Editing a minibinder against an ankyrin repeat protein

The starting design was a 79-residue minibinder that laid its first and third helices against an ankyrin repeat domain-containing protein from the Terrabacteria group. All structures and binding effects described here were predicted by computer, not measured.

Target sequence: MVTAAFWQACHGGQQRTAEYLLDKGADVDWIGYGSQTALDIARRSNADELVEWLRDRGARSSDEVQGN

Starting design: SFEEERAAAKAKLEAAGKVTKAVFAAAKKKGLSKKEQLKLFEKKLDAYVKSLKSEKKKAILRKNRKWLVELFKELLANN

Here is the predicted structure of the unmutated complex.
């Protein structure tokens, strides 16, 4: 469950682990618990560096993924 | 709660990152088979948990041991 682990790494602020999991084929836009993407969860945590890194990788919010 | 889930995710993924890195480094240096790497992961994960001072982190990692092992198996298959 590389994608689910990626989402959780972003939730727990583990950017280095998230980078590794993304390199191993995690879906950056996977919608996890509470209908939140990794970007949504990073924003909720006010993790500005992680948010910037995710955006640089093309990460989208749940709204963006679902066309809202 | 959000913060409780965040703390659990932090403990799990910190452990996963550190132990996986150590196993793959050892495997590269020593030429370990996938079976040997899996056994080493379990040994190193258990030692990592035992070395922690936080009973809260220990409890989280013990509860999620199977999840951590399954994640490693998936990473190992693609390494």

On binder helix 1, F2 nestled among target H11, I41, R44 and S45. Binder R6, A9, K10, K12 and L13 followed along the target's surface from A5 to T17. On helix 3, binder W67, L71 and E74 covered the start of the target chain, and L75 reached target Y20, L21 and K24. Each mutant was made from the running best and compared with it.

The first mutant changed E to D at position 14 in helix 1, where the glutamate only grazed target Q14. If tested, it should come out far behind the running best, then the starting design. It could not be placed reliably on the target. So faint a contact hardly explains this, though aspartate's short, charged side chain may have unsettled the helix.

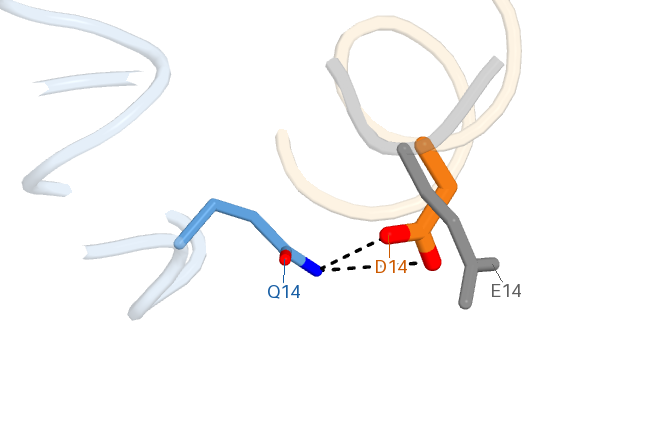
E to D at binder position 14 near target Q14, with the old side chain gray, the new one orange and target residues blue. In every panel, a dashed line is a polar contact in that particular model; the text goes by what most predictions agree on, which may be fewer bonds.

Next came L to S at position 13 in helix 1. The leucine lay against target A5, Q8, A9, Q14 and T17, and its backbone hydrogen-bonded to T17. Against the target, this edit made for a better predicted binder, and it became the running best. Serine touched less surface but kept the T17 bond and added one to the backbone of target A9, while binder R6 reached target S45. A small polar residue probably let the helix settle more snugly.

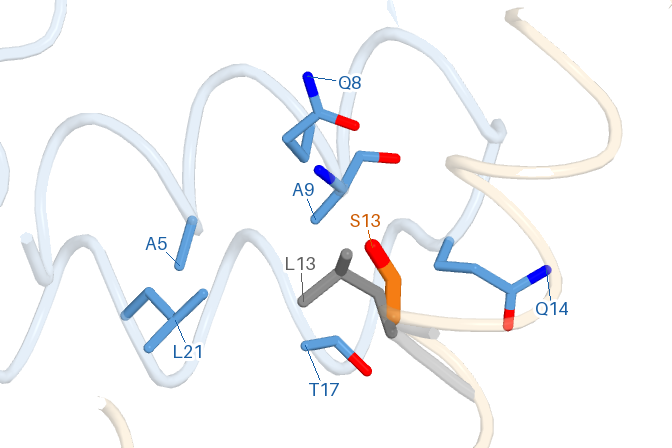
L to S at binder position 13, with target A5, Q8, A9, Q14, T17 and L21.

Another mutant changed K to F at position 12 in helix 1, replacing a lysine that hydrogen-bonded to target Q8. The modeled complex suggested that this greatly loosened binding, and no dependable placement emerged. Phenylalanine cannot donate that bond, and its ring may have suited the polar spot poorly.

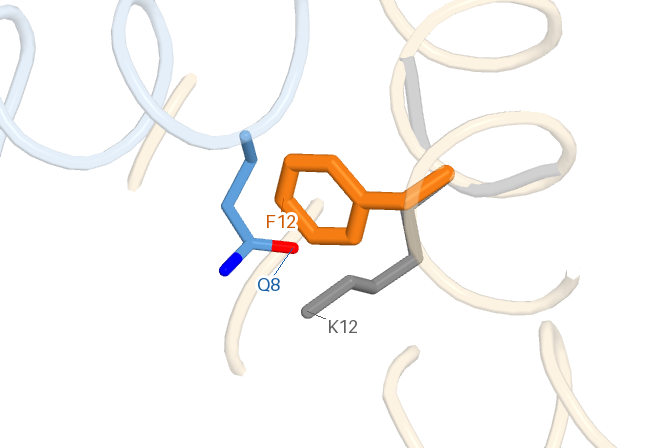
K to F at binder position 12 near target Q8, with the mutant laid onto the earlier design's pose.

Near the start of helix 1, F to M at position 2 replaced the ring held among target H11, I41, R44 and S45. In a test, this mutant would be expected to trail the running best. Methionine merely brushed H11, and binder R6 lost target S45. A flexible chain apparently could not fill the site as a flat ring did.

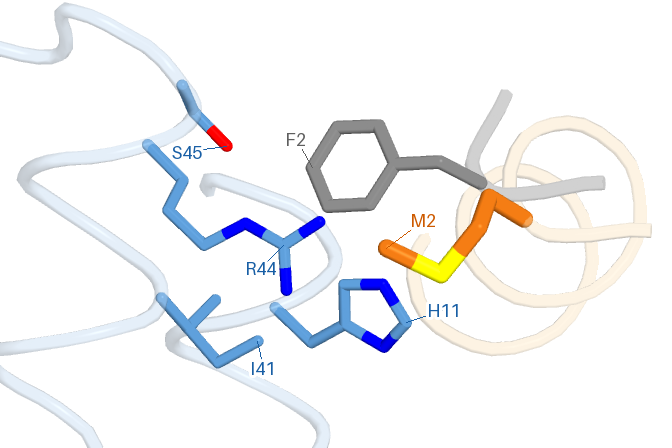
F to M at binder position 2, with target H11, I41, R44 and S45.

The edit E to P at position 14 returned to the glutamate that skimmed target Q14. It made for a far worse predicted binder, with no trustworthy bound arrangement. Proline lacks the backbone hydrogen that a helix needs, so it probably distorted helix 1 beside its main contacts.

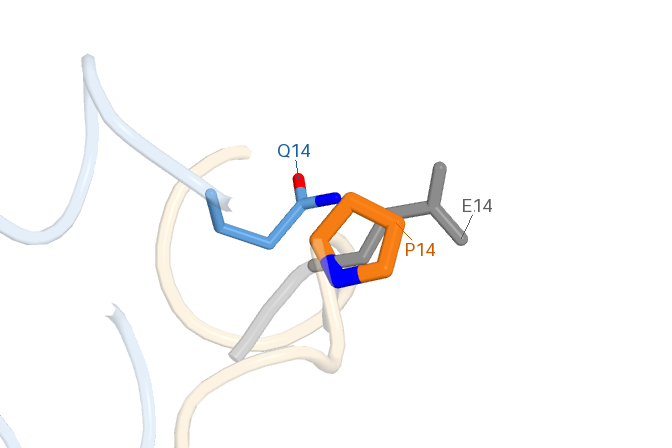
E to P at binder position 14 near target Q14, with the mutant laid onto the earlier design's pose.

With E to F at position 5, helix 1 gave up a glutamate that lightly touched target H11 and Y33. Modeling suggested much looser binding and left the binder's placement uncertain. The old contacts were too slight to explain this, although a bulky ring may have crowded the target.

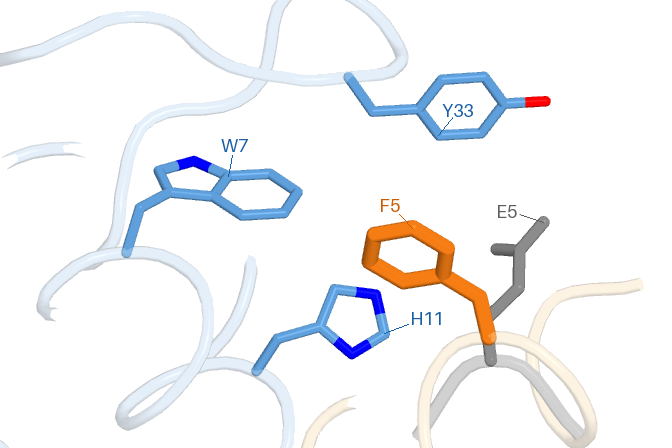
E to F at binder position 5, with target W7, H11 and Y33.

One mutant combined two helix 1 edits, E to Q at position 14 and A to G at position 27. The glutamate grazed target Q14, and the alanine had no consistent target contact. If tested, the pair should come out ahead, and it became the running best. The new glutamine rested more fully against target Q14, G27 made no lasting contact, and binder E74 lost its packing with target M1. A neutral amide may suit the target's glutamine, but the gain could not be assigned to either edit alone.

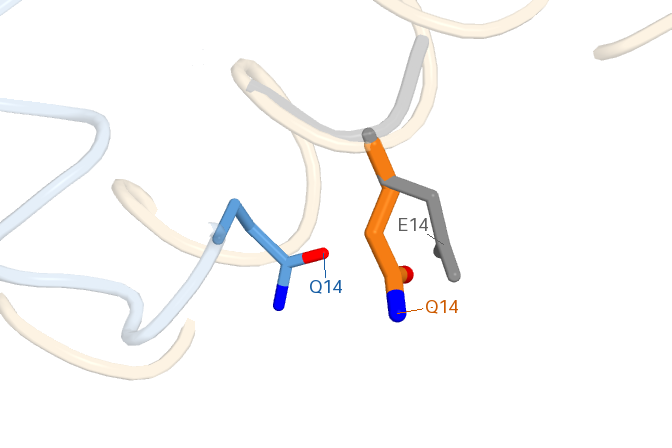
E to Q at binder position 14, beside target Q14.

Then G to L at position 17 added a side chain where helix 1 had scarcely met target T17. This made for a better predicted binder and a new running best. Leucine lay across target R16, T17 and Y20. Binder K10 also gained contact with target Q14, binder S13 with T17, and binder K21 with Y20. Leucine probably filled a gap, and may have steadied the helix too.

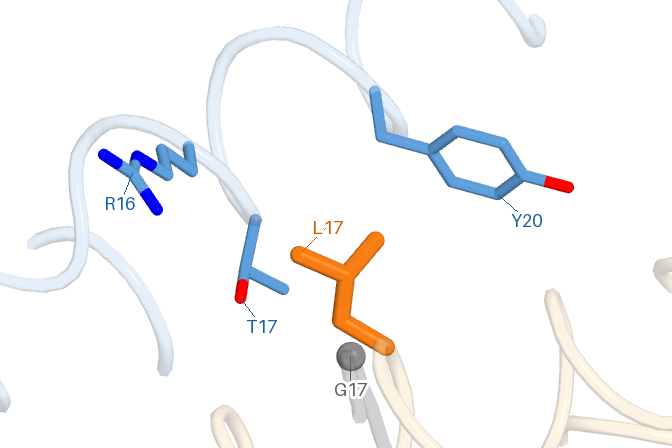
G to L at binder position 17, with target R16, T17 and Y20.

In helix 3, L to F at position 71 was paired with L to H at position 75. Binder L71 had touched target M1, V2 and A5, and L75 had touched Y20, L21 and K24. The modeled complex pointed to much looser binding. F71 traded V2 for L21, while H75 hydrogen-bonded to Y20 but lost L21. Binder K12, K21 and E70 also lost their contacts with target Q8, Y20 and M1, respectively. The rings may have shifted the binder, though their separate effects were unresolved.

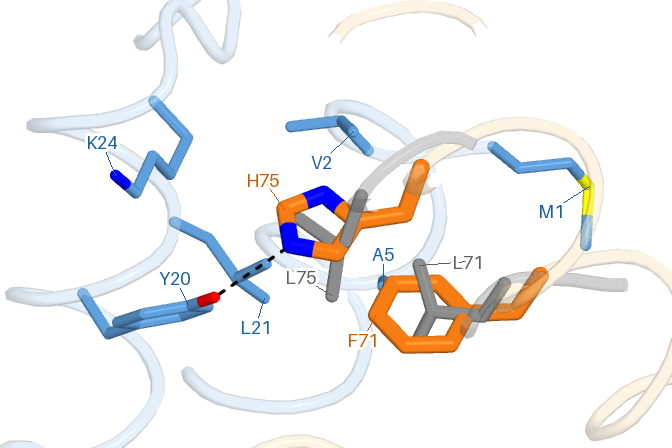
L to F at binder position 71 and L to H at position 75, with target M1, V2, A5, Y20, L21 and K24.

Another pair joined F to D at position 2 with E to W at position 74. The phenylalanine occupied its site by target H11, while the glutamate, in helix 3, touched target M1 and V2 and hydrogen-bonded to their backbone. In a test, this mutant should fall far behind the running best. No credible complex was found. Losing either the ring or the acid's bonds could have been responsible.

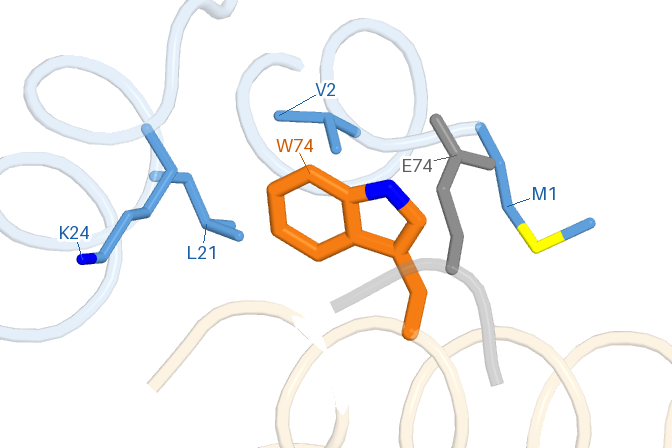
E to W at binder position 74, with target M1, V2, L21 and K24.

The edit Q to V at position 14 removed a glutamine that, in the running best, both touched and hydrogen-bonded to target Q14. It made for an essentially unchanged predicted binder and was not kept. Valine preserved the contact without the bond, which suggested that the bond added little.

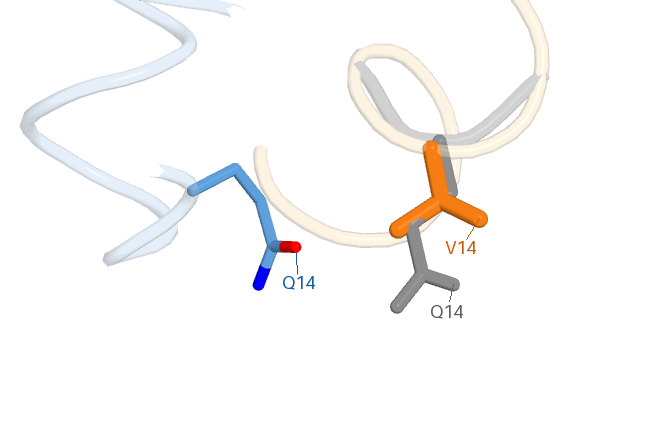
Q to V at binder position 14, beside target Q14.

Next, E to F at position 74 replaced the glutamate bonded to the backbone of target M1 and V2. The model suggested that binding loosened. The ring touched both residues but bonded to neither, and binder E70, L71 and L75 lost contact with target M1, V2 and L21, respectively. The acid's bonds probably helped hold helix 3 in place.

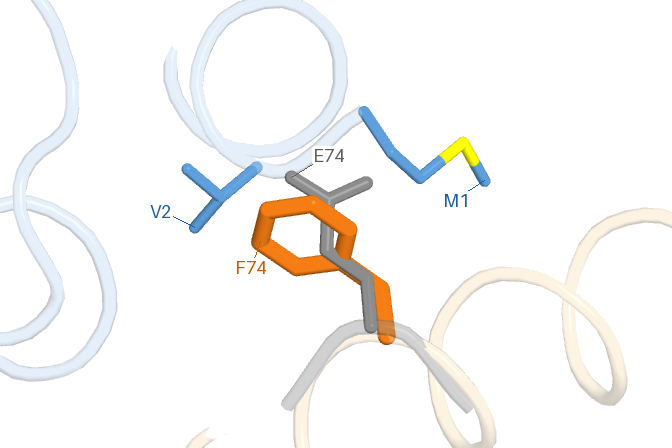
E to F at binder position 74, with target M1 and V2.

A further mutant changed L to W at position 17, where leucine spanned target R16, T17 and Y20. If tested, it should finish far behind the running best. Tryptophan reached the same residues, but binder K21 lost target Y20. That small change hardly explained the drop, though the large ring may have held the helix away.

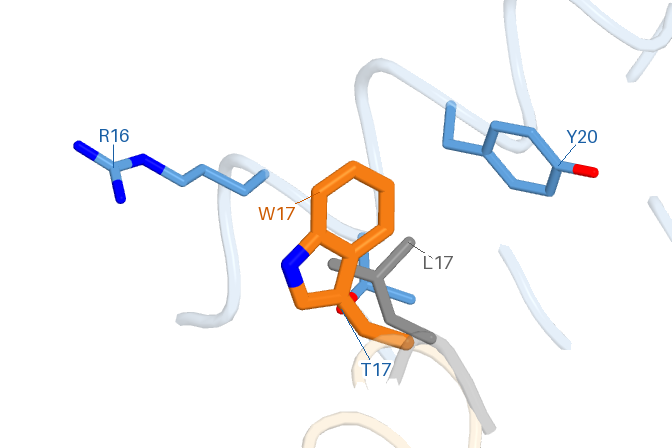
L to W at binder position 17, with target R16, T17 and Y20.

The edit E to L at position 74 again removed the acid that gripped target M1 and V2. It made for a worse predicted binder. Leucine touched only M1 and formed no hydrogen bonds. As with phenylalanine, nonpolar contact seemed a poor substitute for bonds to the exposed backbone.

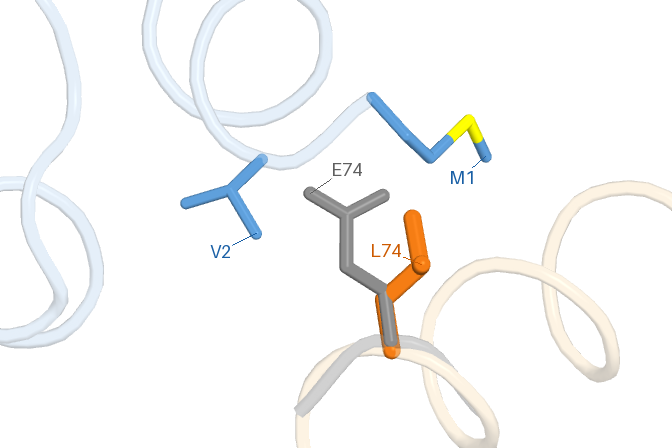
E to L at binder position 74, with target M1 and V2.

In helix 1, F to T at position 2 came with L to D at position 17. The old residues had covered the target's H11 site and its R16, T17 and Y20 patch, respectively. Modeling indicated far looser binding, without a reliable placement. Both edits swapped a hydrophobic side chain for a small polar one, and either or both may have been costly.

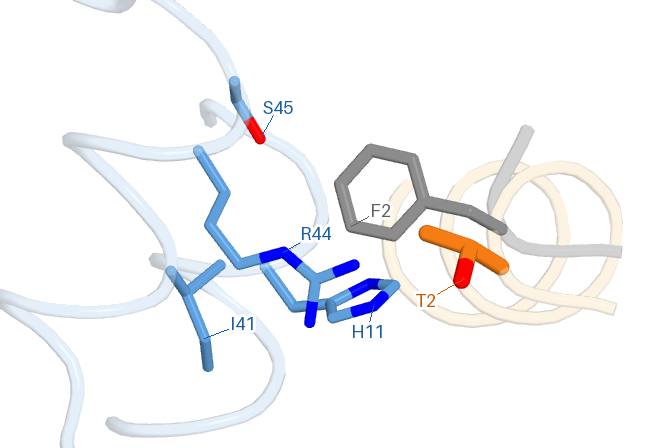
F to T at binder position 2, with target H11, I41, R44 and S45.

Another helix 1 mutant combined F to L at position 2 with F to P at position 24. Binder F2 sat among target H11, I41, R44 and S45, whereas F24 only brushed target Y20. In a test, it would be expected to lag far behind the running best. L2 just reached H11, and P24 had no stable contact. Binder T20 gained target Y20, but binder K12, E70 and L75 lost target Q8, M1 and L21, respectively. An underfilled site and a proline-bent helix were both plausible causes.

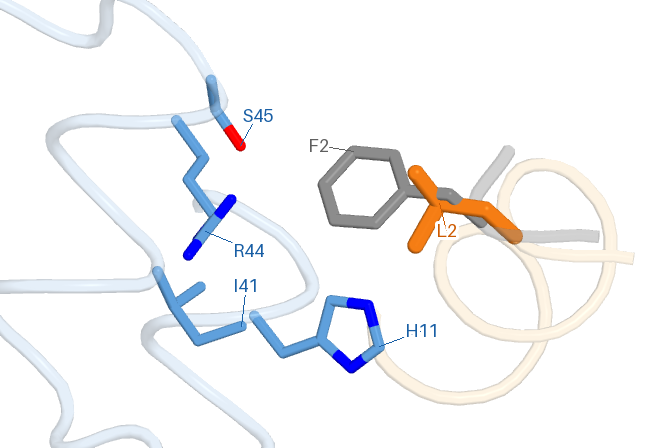
F to L at binder position 2, with target H11, I41, R44 and S45.

In helix 3, E to L at position 70 replaced a glutamate resting against target M1. This left the predicted binder about as good as before, and the edit was not kept. Leucine made the same contact, so the charge there appeared to matter little.

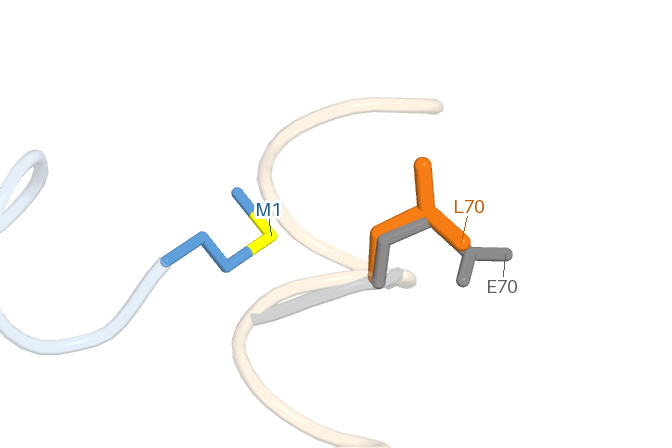
E to L at binder position 70, beside target M1.

The edit L to F at position 75 enlarged the residue lying against target Y20, L21 and K24. The modeled complex suggested much looser binding than in the running best. The ring gained target V2 but lost K24, while binder K21 lost target Y20 and binder E74 lost its packing with V2. As may have happened with histidine, a rigid ring seemed to fit less well than leucine.

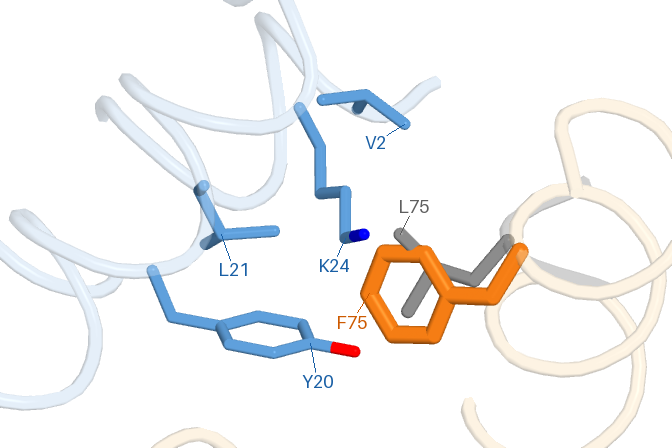
L to F at binder position 75, with target V2, Y20, L21 and K24.

The best design overall carried L to S at position 13, E to Q at position 14, G to L at position 17 and A to G at position 27. It was predicted to bind far better than the starting design, with a confidently modeled interface.

Final design: SFEEERAAAKAKSQAALKVTKAVFAAGKKKGLSKKEQLKLFEKKLDAYVKSLKSEKKKAILRKNRKWLVELFKELLANN

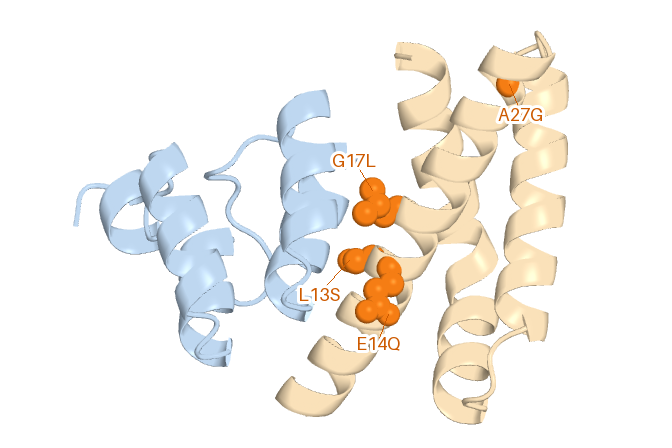
The whole final complex, with the target pale blue, the binder pale orange and side chains that differ from the start as orange spheres.

On binder helix 1, the predictions favored phenylalanine at position 2 for the site formed by target H11, I41, R44 and S45, and lysine at 12 to bond with target Q8. They favored a small polar serine at 13, beside target A9 and T17, and a medium-sized leucine at 17, across target R16, T17 and Y20. On helix 3, they favored glutamate at 74 for the backbone of target M1 and V2, and leucine at 75 against target Y20, L21 and K24. Leucine also remained at 71, though that position was never edited alone.

Position 14 accepted glutamine or valine, and position 70 glutamate or leucine. The predictions argued against aspartate or proline at 14, against giving up the ring at 2 or the acid at 74, and against bulky aromatic residues at 5, 12, 17 and 75.